User: The target is a Rieske domain-containing protein from Flavobacteriia: MIKKTACLLLFSLLLNCSDTTNLANCIRSFNVSVVTDLNNPSLINAQTPGGFAELAGGNKGILLFNKNGTDFVAFDRFCPSNDCTTPMIFENRLLKCSCDDGTYSVDFGGAPQKDGFDCPAIEYRVTKNGSSIRISNF

The starting design is a 70-residue minibinder: NRLRRYANMIIFKIQQARGLELLREMLQLVQRFRELVEESPDRREAARLLEEVIREYRRRMEEMRRRQNQ

In silico complex, binder last:
Amino acid sequence: MIKKTACLLLFSLLLNCSDTTNLANCIRSFNVSVVTDLNNPSLINAQTPGGFAELAGGNKGILLFNKNGTDFVAFDRFCPSNDCTTPMIFENRLLKCSCDDGTYSVDFGGAPQKDGFDCPAIEYRVTKNGSSIRISNF
Amino acid sequence: NRLRRYANMIIFKIQQARGLELLREMLQLVQRFRELVEESPDRREAARLLEEVIREYRRRMEEMRRRQNQ
Repeated sequence: MIKKTACLLLFSLLLNCSDTTNLANCIRSFNVSVVTDLNNPSLINAQTPGGFAELAGGNKGILLFNKNGTDFVAFDRFCPSNDCTTPMIFENRLLKCSCDDGTYSVDFGGAPQKDGFDCPAIEYRVTKNGSSIRISNF
Repeated sequence: NRLRRYANMIIFKIQQARGLELLREMLQLVQRFRELVEESPDRREAARLLEEVIREYRRRMEEMRRRQNQ
């Protein structure tokens, strides 16, 4: 056995790099169930297409966005890179982290819009019954 | 790598799905991703990404099936 065989075996162990994207490190949502009503004055800006409201709940608050007058999406305002305690801001259909360059599309399920960002924004299901809205992940 | 980011978003949603009903809802995202992959100019990478998405979906469905049988 040549003396460099031990070095090759050591390099083999170090080269176990199948995790170029590691979703396992993304912060997981806990169980969320928020019930509200479109007639609530705090939701006035979510009643029109392209409008939104910010609700309590989830990790750092919830964005409720009116896509088209009838369909809503909801996202946690938690910054997915976990480097910021400030809730994300919402502008031009993007959630934007204030502590890094992360931007997340509400049109594409919270997908990060820039290379180098692995974790998506957390999305919640929105169910509507009349004016009543439930935002949940169970 | 835009296709990678979309695949990762779908995989994350599959991993986060709470129970069988929510997991079944993710099948629509998987089918839409298949359509995007079939139109991608980088066929080899697109096929690999689709295999990752489908593999994760199957893993979660089997996990939920096992819980149902406990």

How does it sit on the target?

Expert: Every structure here, like every gain, loss or tie in binding, is a computational estimate rather than a measurement.

The binder's first helix makes most of the contacts. Its Arg5 forms a salt bridge with target Asp115 and hydrogen-bonds to the backbone of target Pro112 and Gln113. Binder Met9 lies against target Phe108, Gly109, Ala111 and Pro120, and binder Phe12 against target Cys26 and Pro120. Binder Lys13 bonds to the backbone of target Gly109 and pairs with target Glu123. From the second helix, Leu22 and Glu25 meet target Arg125.

User: Is the M9N/E21V variant a weaker or stronger partner for the target?

Expert: Much weaker, the prediction suggests, so the start remains the reference, the best design so far. Binder Asn9 hydrogen-bonds to the backbone of target Phe108 and Gly109, where methionine packs, and the pose shifts. Binder position 21 only grazes target Arg125 either way. A polar amide may suit this largely nonpolar patch poorly.

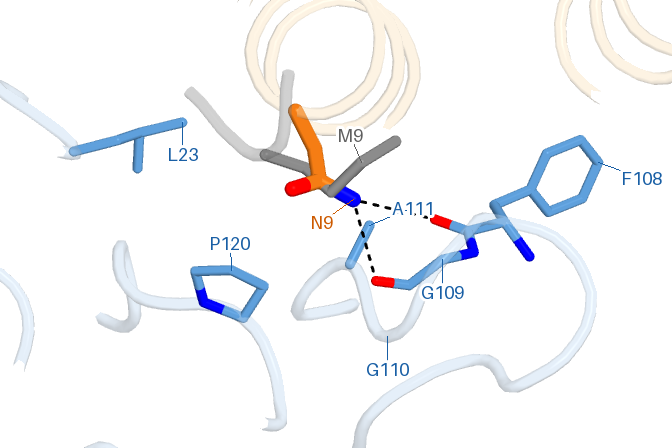
M9N near target Phe108, Gly109 and Pro120, with the old side chain gray, the new one orange and target residues blue. Dashes in these pictures mark polar contacts in a single prediction; the text counts only contacts that most of the models share.

User: I'm thinking about M9V/F12E. Worth it?

Expert: Probably not; binding is predicted to fall sharply. No reliable pose emerges. Glutamate puts a charge where the binder's ring covers target Cys26 and Pro120, a plausible cost, though this step cannot separate the substitutions.

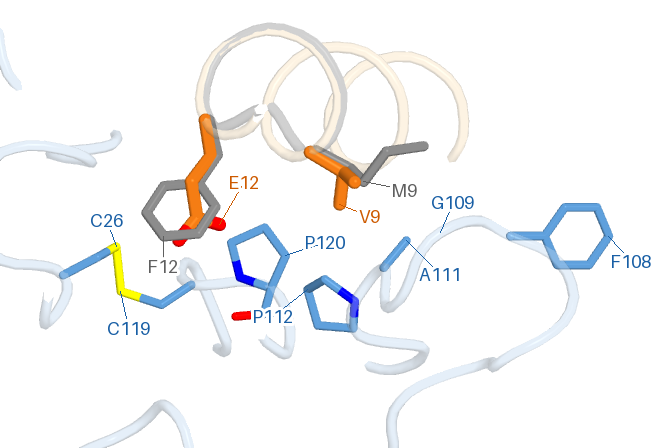
M9V/F12E laid onto the earlier pose, near target Cys26, Phe108 and Pro120.

User: Sort R5V/K13M into one of three bins: stronger binder, weaker binder or no change.

Expert: Weaker binder, by a wide predicted margin. Its placement becomes uncertain. Neither uncharged replacement can keep the first helix's salt bridges to target Asp115 and Glu123, which may be anchors.

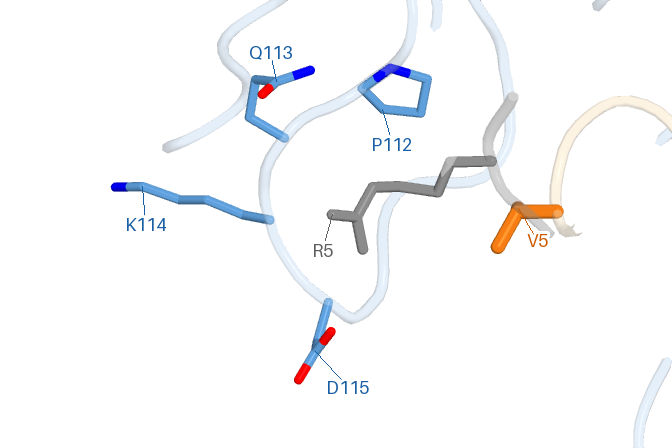
R5V beside target Pro112, Gln113, Lys114 and Asp115.

User: Does M9V/L36A reduce how well the binder holds onto the target?

Expert: No, the predicted hold becomes firmer, and this is the new reference. Binder Val9 keeps methionine's contacts with target Ala111 and Pro120 but gives up Phe108 and Gly109. On the second helix, Ala36 rests against target Phe108, whereas leucine has no consistent contact. Binder Tyr6 also gains a hydrogen bond to target Gln113. Smaller side chains may let the helices settle better, but neither substitution earns the credit alone. Valine's tolerance here points to F12E as the earlier problem.

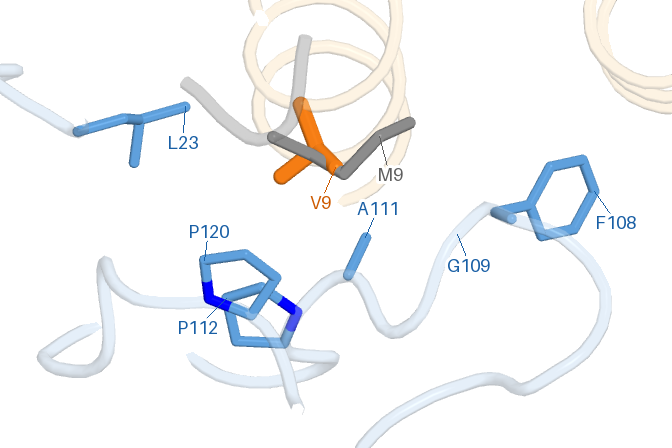
M9V among target Phe108, Ala111 and Pro120.

User: Does N8V/L29R make a weaker or stronger partner?

Expert: Weaker, as modelled. Binder Val8 packs against target Leu23 and Pro120, where asparagine only brushes the leucine. But binder Arg29 gives up packing with target Phe108, the pose shifts, and binder Arg5 loses contacts along the target's Pro112 to Lys114 loop. Those losses seem to outweigh the gain.

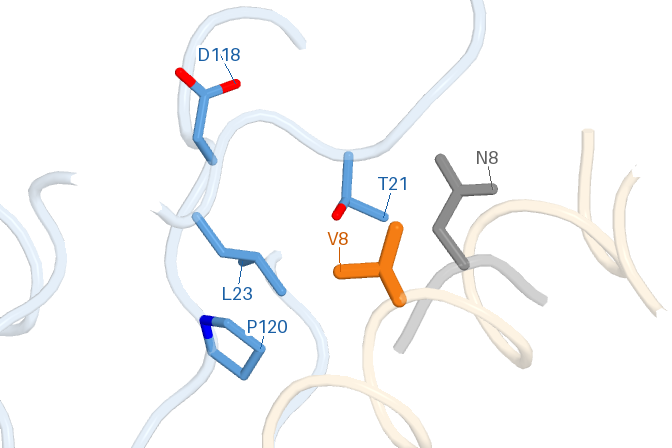
N8V near target Leu23 and Pro120.

User: Is R2P/R5Q worth making?

Expert: Probably not; a large drop in binding is predicted. In the reference, both binder arginines bond to the backbone of target Gln113, and Arg5 pairs with target Asp115. The variant docks differently, with both new residues against target Ile27. Losing the arginines plausibly releases this end of the first helix.

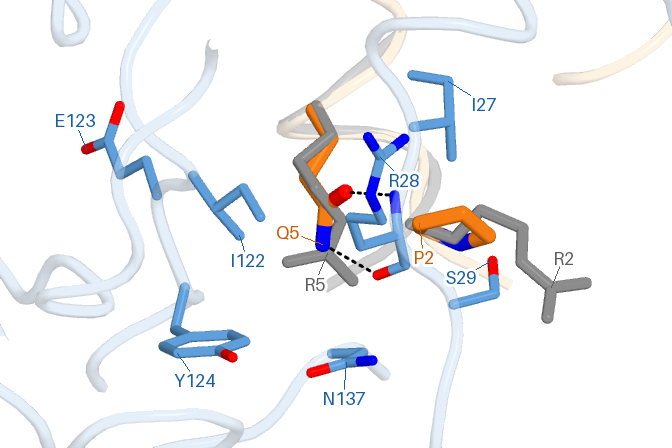
R2P/R5Q near target Ile27, Arg28 and Ile122, with the old binder laid onto the new pose.

User: Which bin for R24E/L29M: stronger, weaker or no change?

Expert: Weaker, by the prediction. Both sit on the second helix, where position 24 stays without a lasting target contact and Met29 meets target Phe108 as leucine does. Elsewhere, binder Ala36 loses that ring and binder Lys13 its bond to target Gly109. These indirect losses may matter, though other contacts appear.

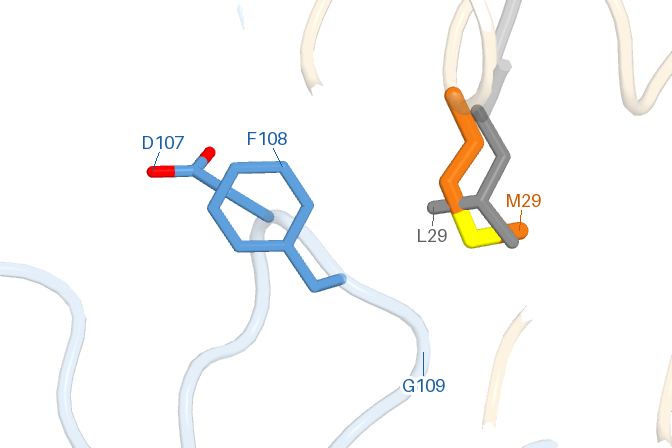
L29M beside target Asp107, Phe108 and Gly109.

User: Does K13E/E25Y loosen the binder's hold?

Expert: Yes, the predicted hold is greatly reduced, with no dependable pose. Binder Glu13 would face target Glu123 with a like charge, and binder Tyr25 cannot form a salt bridge to target Arg125. Each helix presumably loses an attraction.

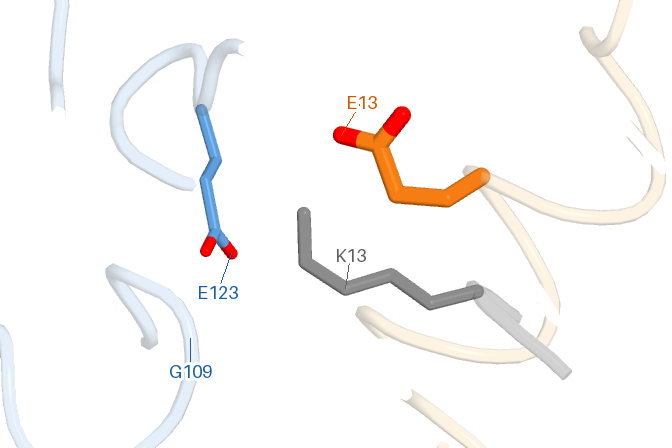
K13E beside target Gly109 and Glu123.

User: Is N8L/K13E a weaker or stronger partner?

Expert: Weaker, it appears from the model. Binder Leu8 reaches target Asp19, Leu23 and Pro120, more than asparagine does. However, binder Glu13 sits near target Glu123, turning a salt bridge into likely repulsion. The pose shifts, and binder Arg5 again sheds loop contacts.

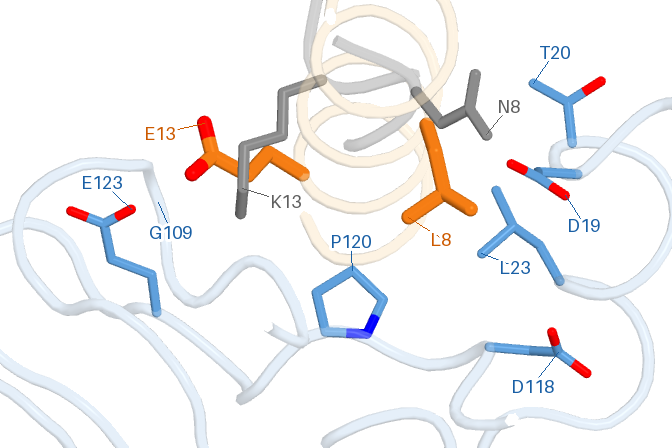
N8L/K13E with target Asp19, Leu23, Pro120 and Glu123.

User: What about E25D/R32N? Worth it?

Expert: Not for binding; little change is expected, and the reference stays. On the second helix, Asp25 keeps the salt bridge to target Arg125. Binder Asn32 trades arginine's salt bridge with target Asp107 for a bond to its backbone, retains target Phe108, and removes a positive charge near target Arg93. These effects may balance.

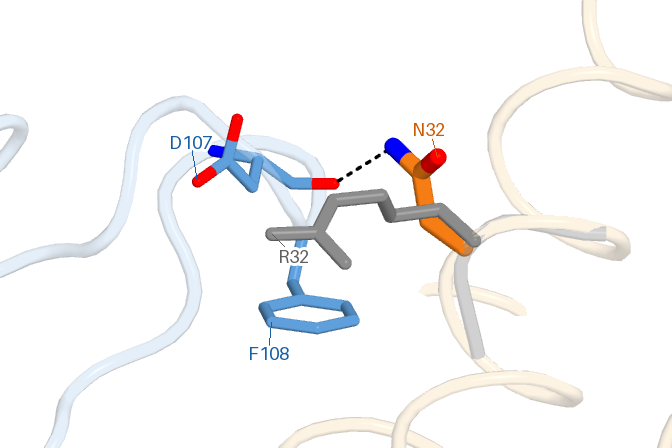
R32N beside target Asp107 and Phe108.

User: Sort K13L/E25K: stronger, weaker or no change.

Expert: Far weaker in the prediction, with no settled placement. Binder Leu13 cannot pair with target Glu123, and binder Lys25 would bring a positive charge toward target Arg125. Lost charge complementarity is the likely cause.

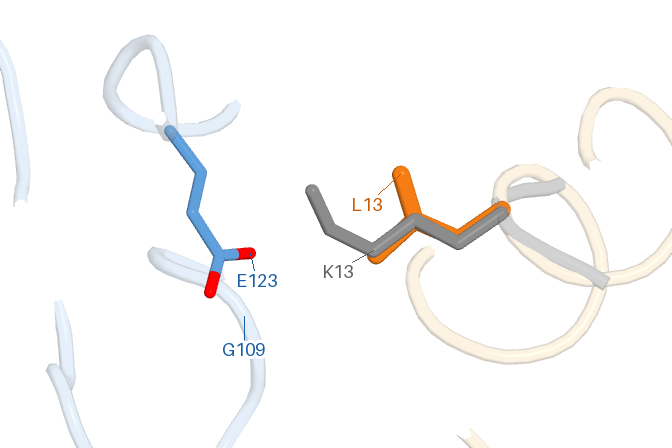
K13L laid onto the earlier pose, near target Gly109 and Glu123.

User: Does V9D/E21A reduce the hold?

Expert: Yes, the computed hold falls steeply, and the pose is unresolved. Aspartate would press a charge against target Ala111 and Pro120, where valine packs. Binder Ala21 also removes the reference's salt bridge from Glu21 to target Arg125. Either could hurt.

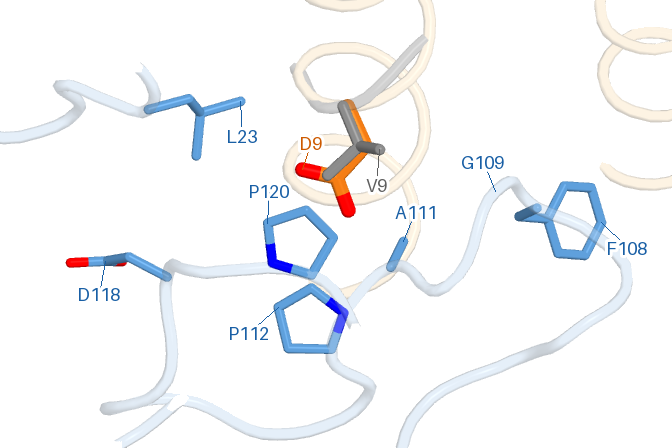
V9D laid onto the earlier pose, near target Ala111, Asp118 and Pro120.

User: Is the V9W/R32H variant weaker or stronger?

Expert: Much weaker, as predicted, and without a trustworthy pose. Tryptophan may be too bulky for valine's place by target Ala111 and Pro120, while mostly neutral histidine is unlikely to keep the salt bridge to target Asp107.

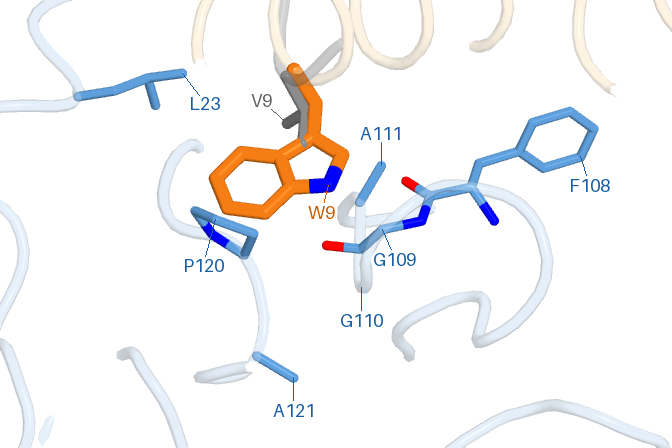
V9W laid onto the earlier pose, among target Phe108, Ala111 and Pro120.

User: Would K13H/L22M be worthwhile?

Expert: Probably not; binding is predicted to fall. Binder His13 keeps lysine's contacts with target Gly109 but lacks the salt bridge to Glu123. Binder Met22 still meets target Arg125 and adds Phe138. This suggests that lysine's charge matters beyond its hydrogen bond.

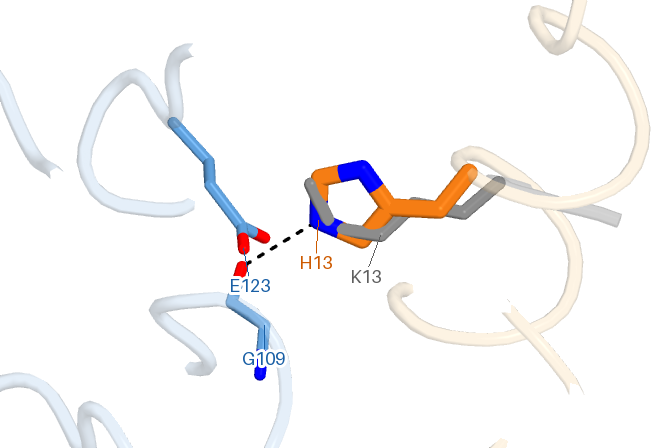
K13H beside target Gly109 and Glu123.

User: Where does N8S/I10F belong: stronger, weaker or no change?

Expert: Weaker, with a large predicted loss. On the first helix, Ser8 gains a bond to the backbone of target Thr21, and Phe10 reaches target Phe108, unlike isoleucine. Binder Arg32 loses packing with target Asp107 and exchanges one positive target neighbour, Arg93, for another, Lys67. The contacts don't explain so large a fall.

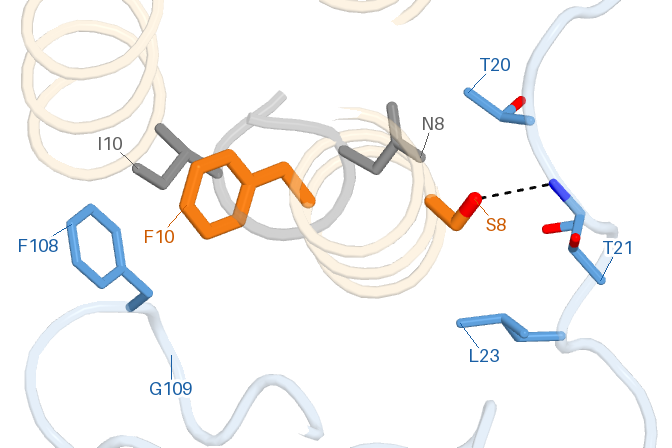
N8S/I10F with target Thr21, Leu23 and Phe108.

User: Does R5W/R32Y weaken the hold?

Expert: Yes, the modelled hold is far weaker. Binder Trp5 lies against target Thr21, Pro112 and Asp118, without arginine's links to Gln113 and Asp115. Binder Tyr32 leaves target Asp107 and Phe108 and merely skims Lys67 and Asp71. Aromatic bulk seems a poor exchange for those interactions.

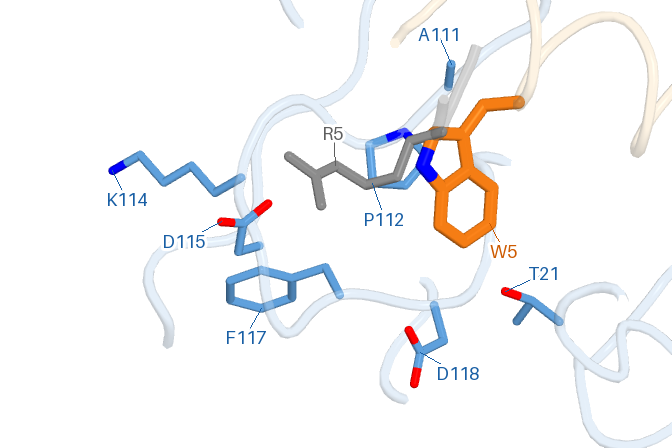
R5W near target Thr21, Pro112, Asp115 and Asp118.

User: Is F12Y/Q28S a weaker or stronger partner?

Expert: Stronger, the prediction suggests, and it becomes the reference. Binder Tyr12 keeps the ring against target Leu23 and meets Arg28 in place of Ala24; its hydroxyl may suit that more polar neighbour. Binder position 28, on the second helix, hardly reaches target Lys67 either way. Binder Leu22 gains target Phe138, while binder Arg32 no longer sits near target Arg93 or packs against Asp107. Either substitution could contribute.

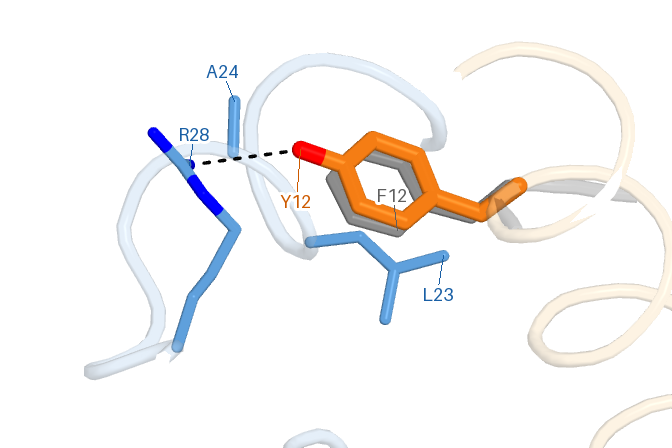
F12Y beside target Leu23, Ala24 and Arg28.

User: Which design is best overall?

Expert: The one carrying M9V/F12Y/Q28S/L36A, predicted to bind far better than the start, with a confidently modelled interface: NRLRRYANVIIYKIQQARGLELLREMLSLVQRFREAVEESPDRREAARLLEEVIREYRRRMEEMRRRQNQ

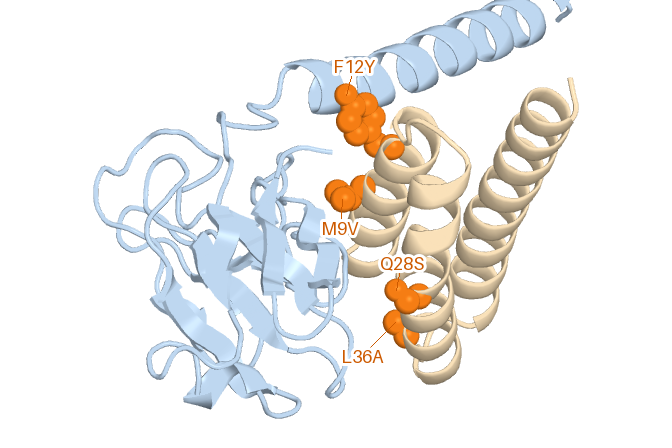
The final complex, with the target pale blue, the binder pale orange and side chains that differ from the start as orange spheres.

User: What does this target want from a binder?

Expert: The predictions favor compact nonpolar packing flanked by matched charges. Since the substitutions come in pairs, single-position preferences are inferences.

On the first helix, they favor Arg5 for target Asp115 and the adjoining backbone, and Lys13 for target Glu123; every variant replacing either fares worse. Between them, binder position 9 suits a modest nonpolar side chain such as valine against target Ala111 and Pro120. Binder position 12 suits an aromatic ring by target Leu23, and binder Tyr6, never varied, links target Phe108 and Gln113.

On the second helix, they favor acids at 21 and 25 facing target Arg125, with aspartate tolerated at 25, and Leu22 packed alongside. Binder Leu29 and a small Ala36 fit around target Phe108, where binder position 32 accepts arginine or asparagine.

They argue against removing or reversing the charges at binder positions 5, 13 and 25, against polar or very bulky residues at 9, and against an acid at 12. Extra contacts at binder positions 8 and 10 bring no predicted gain in these pairings, so touching more of the target is not enough.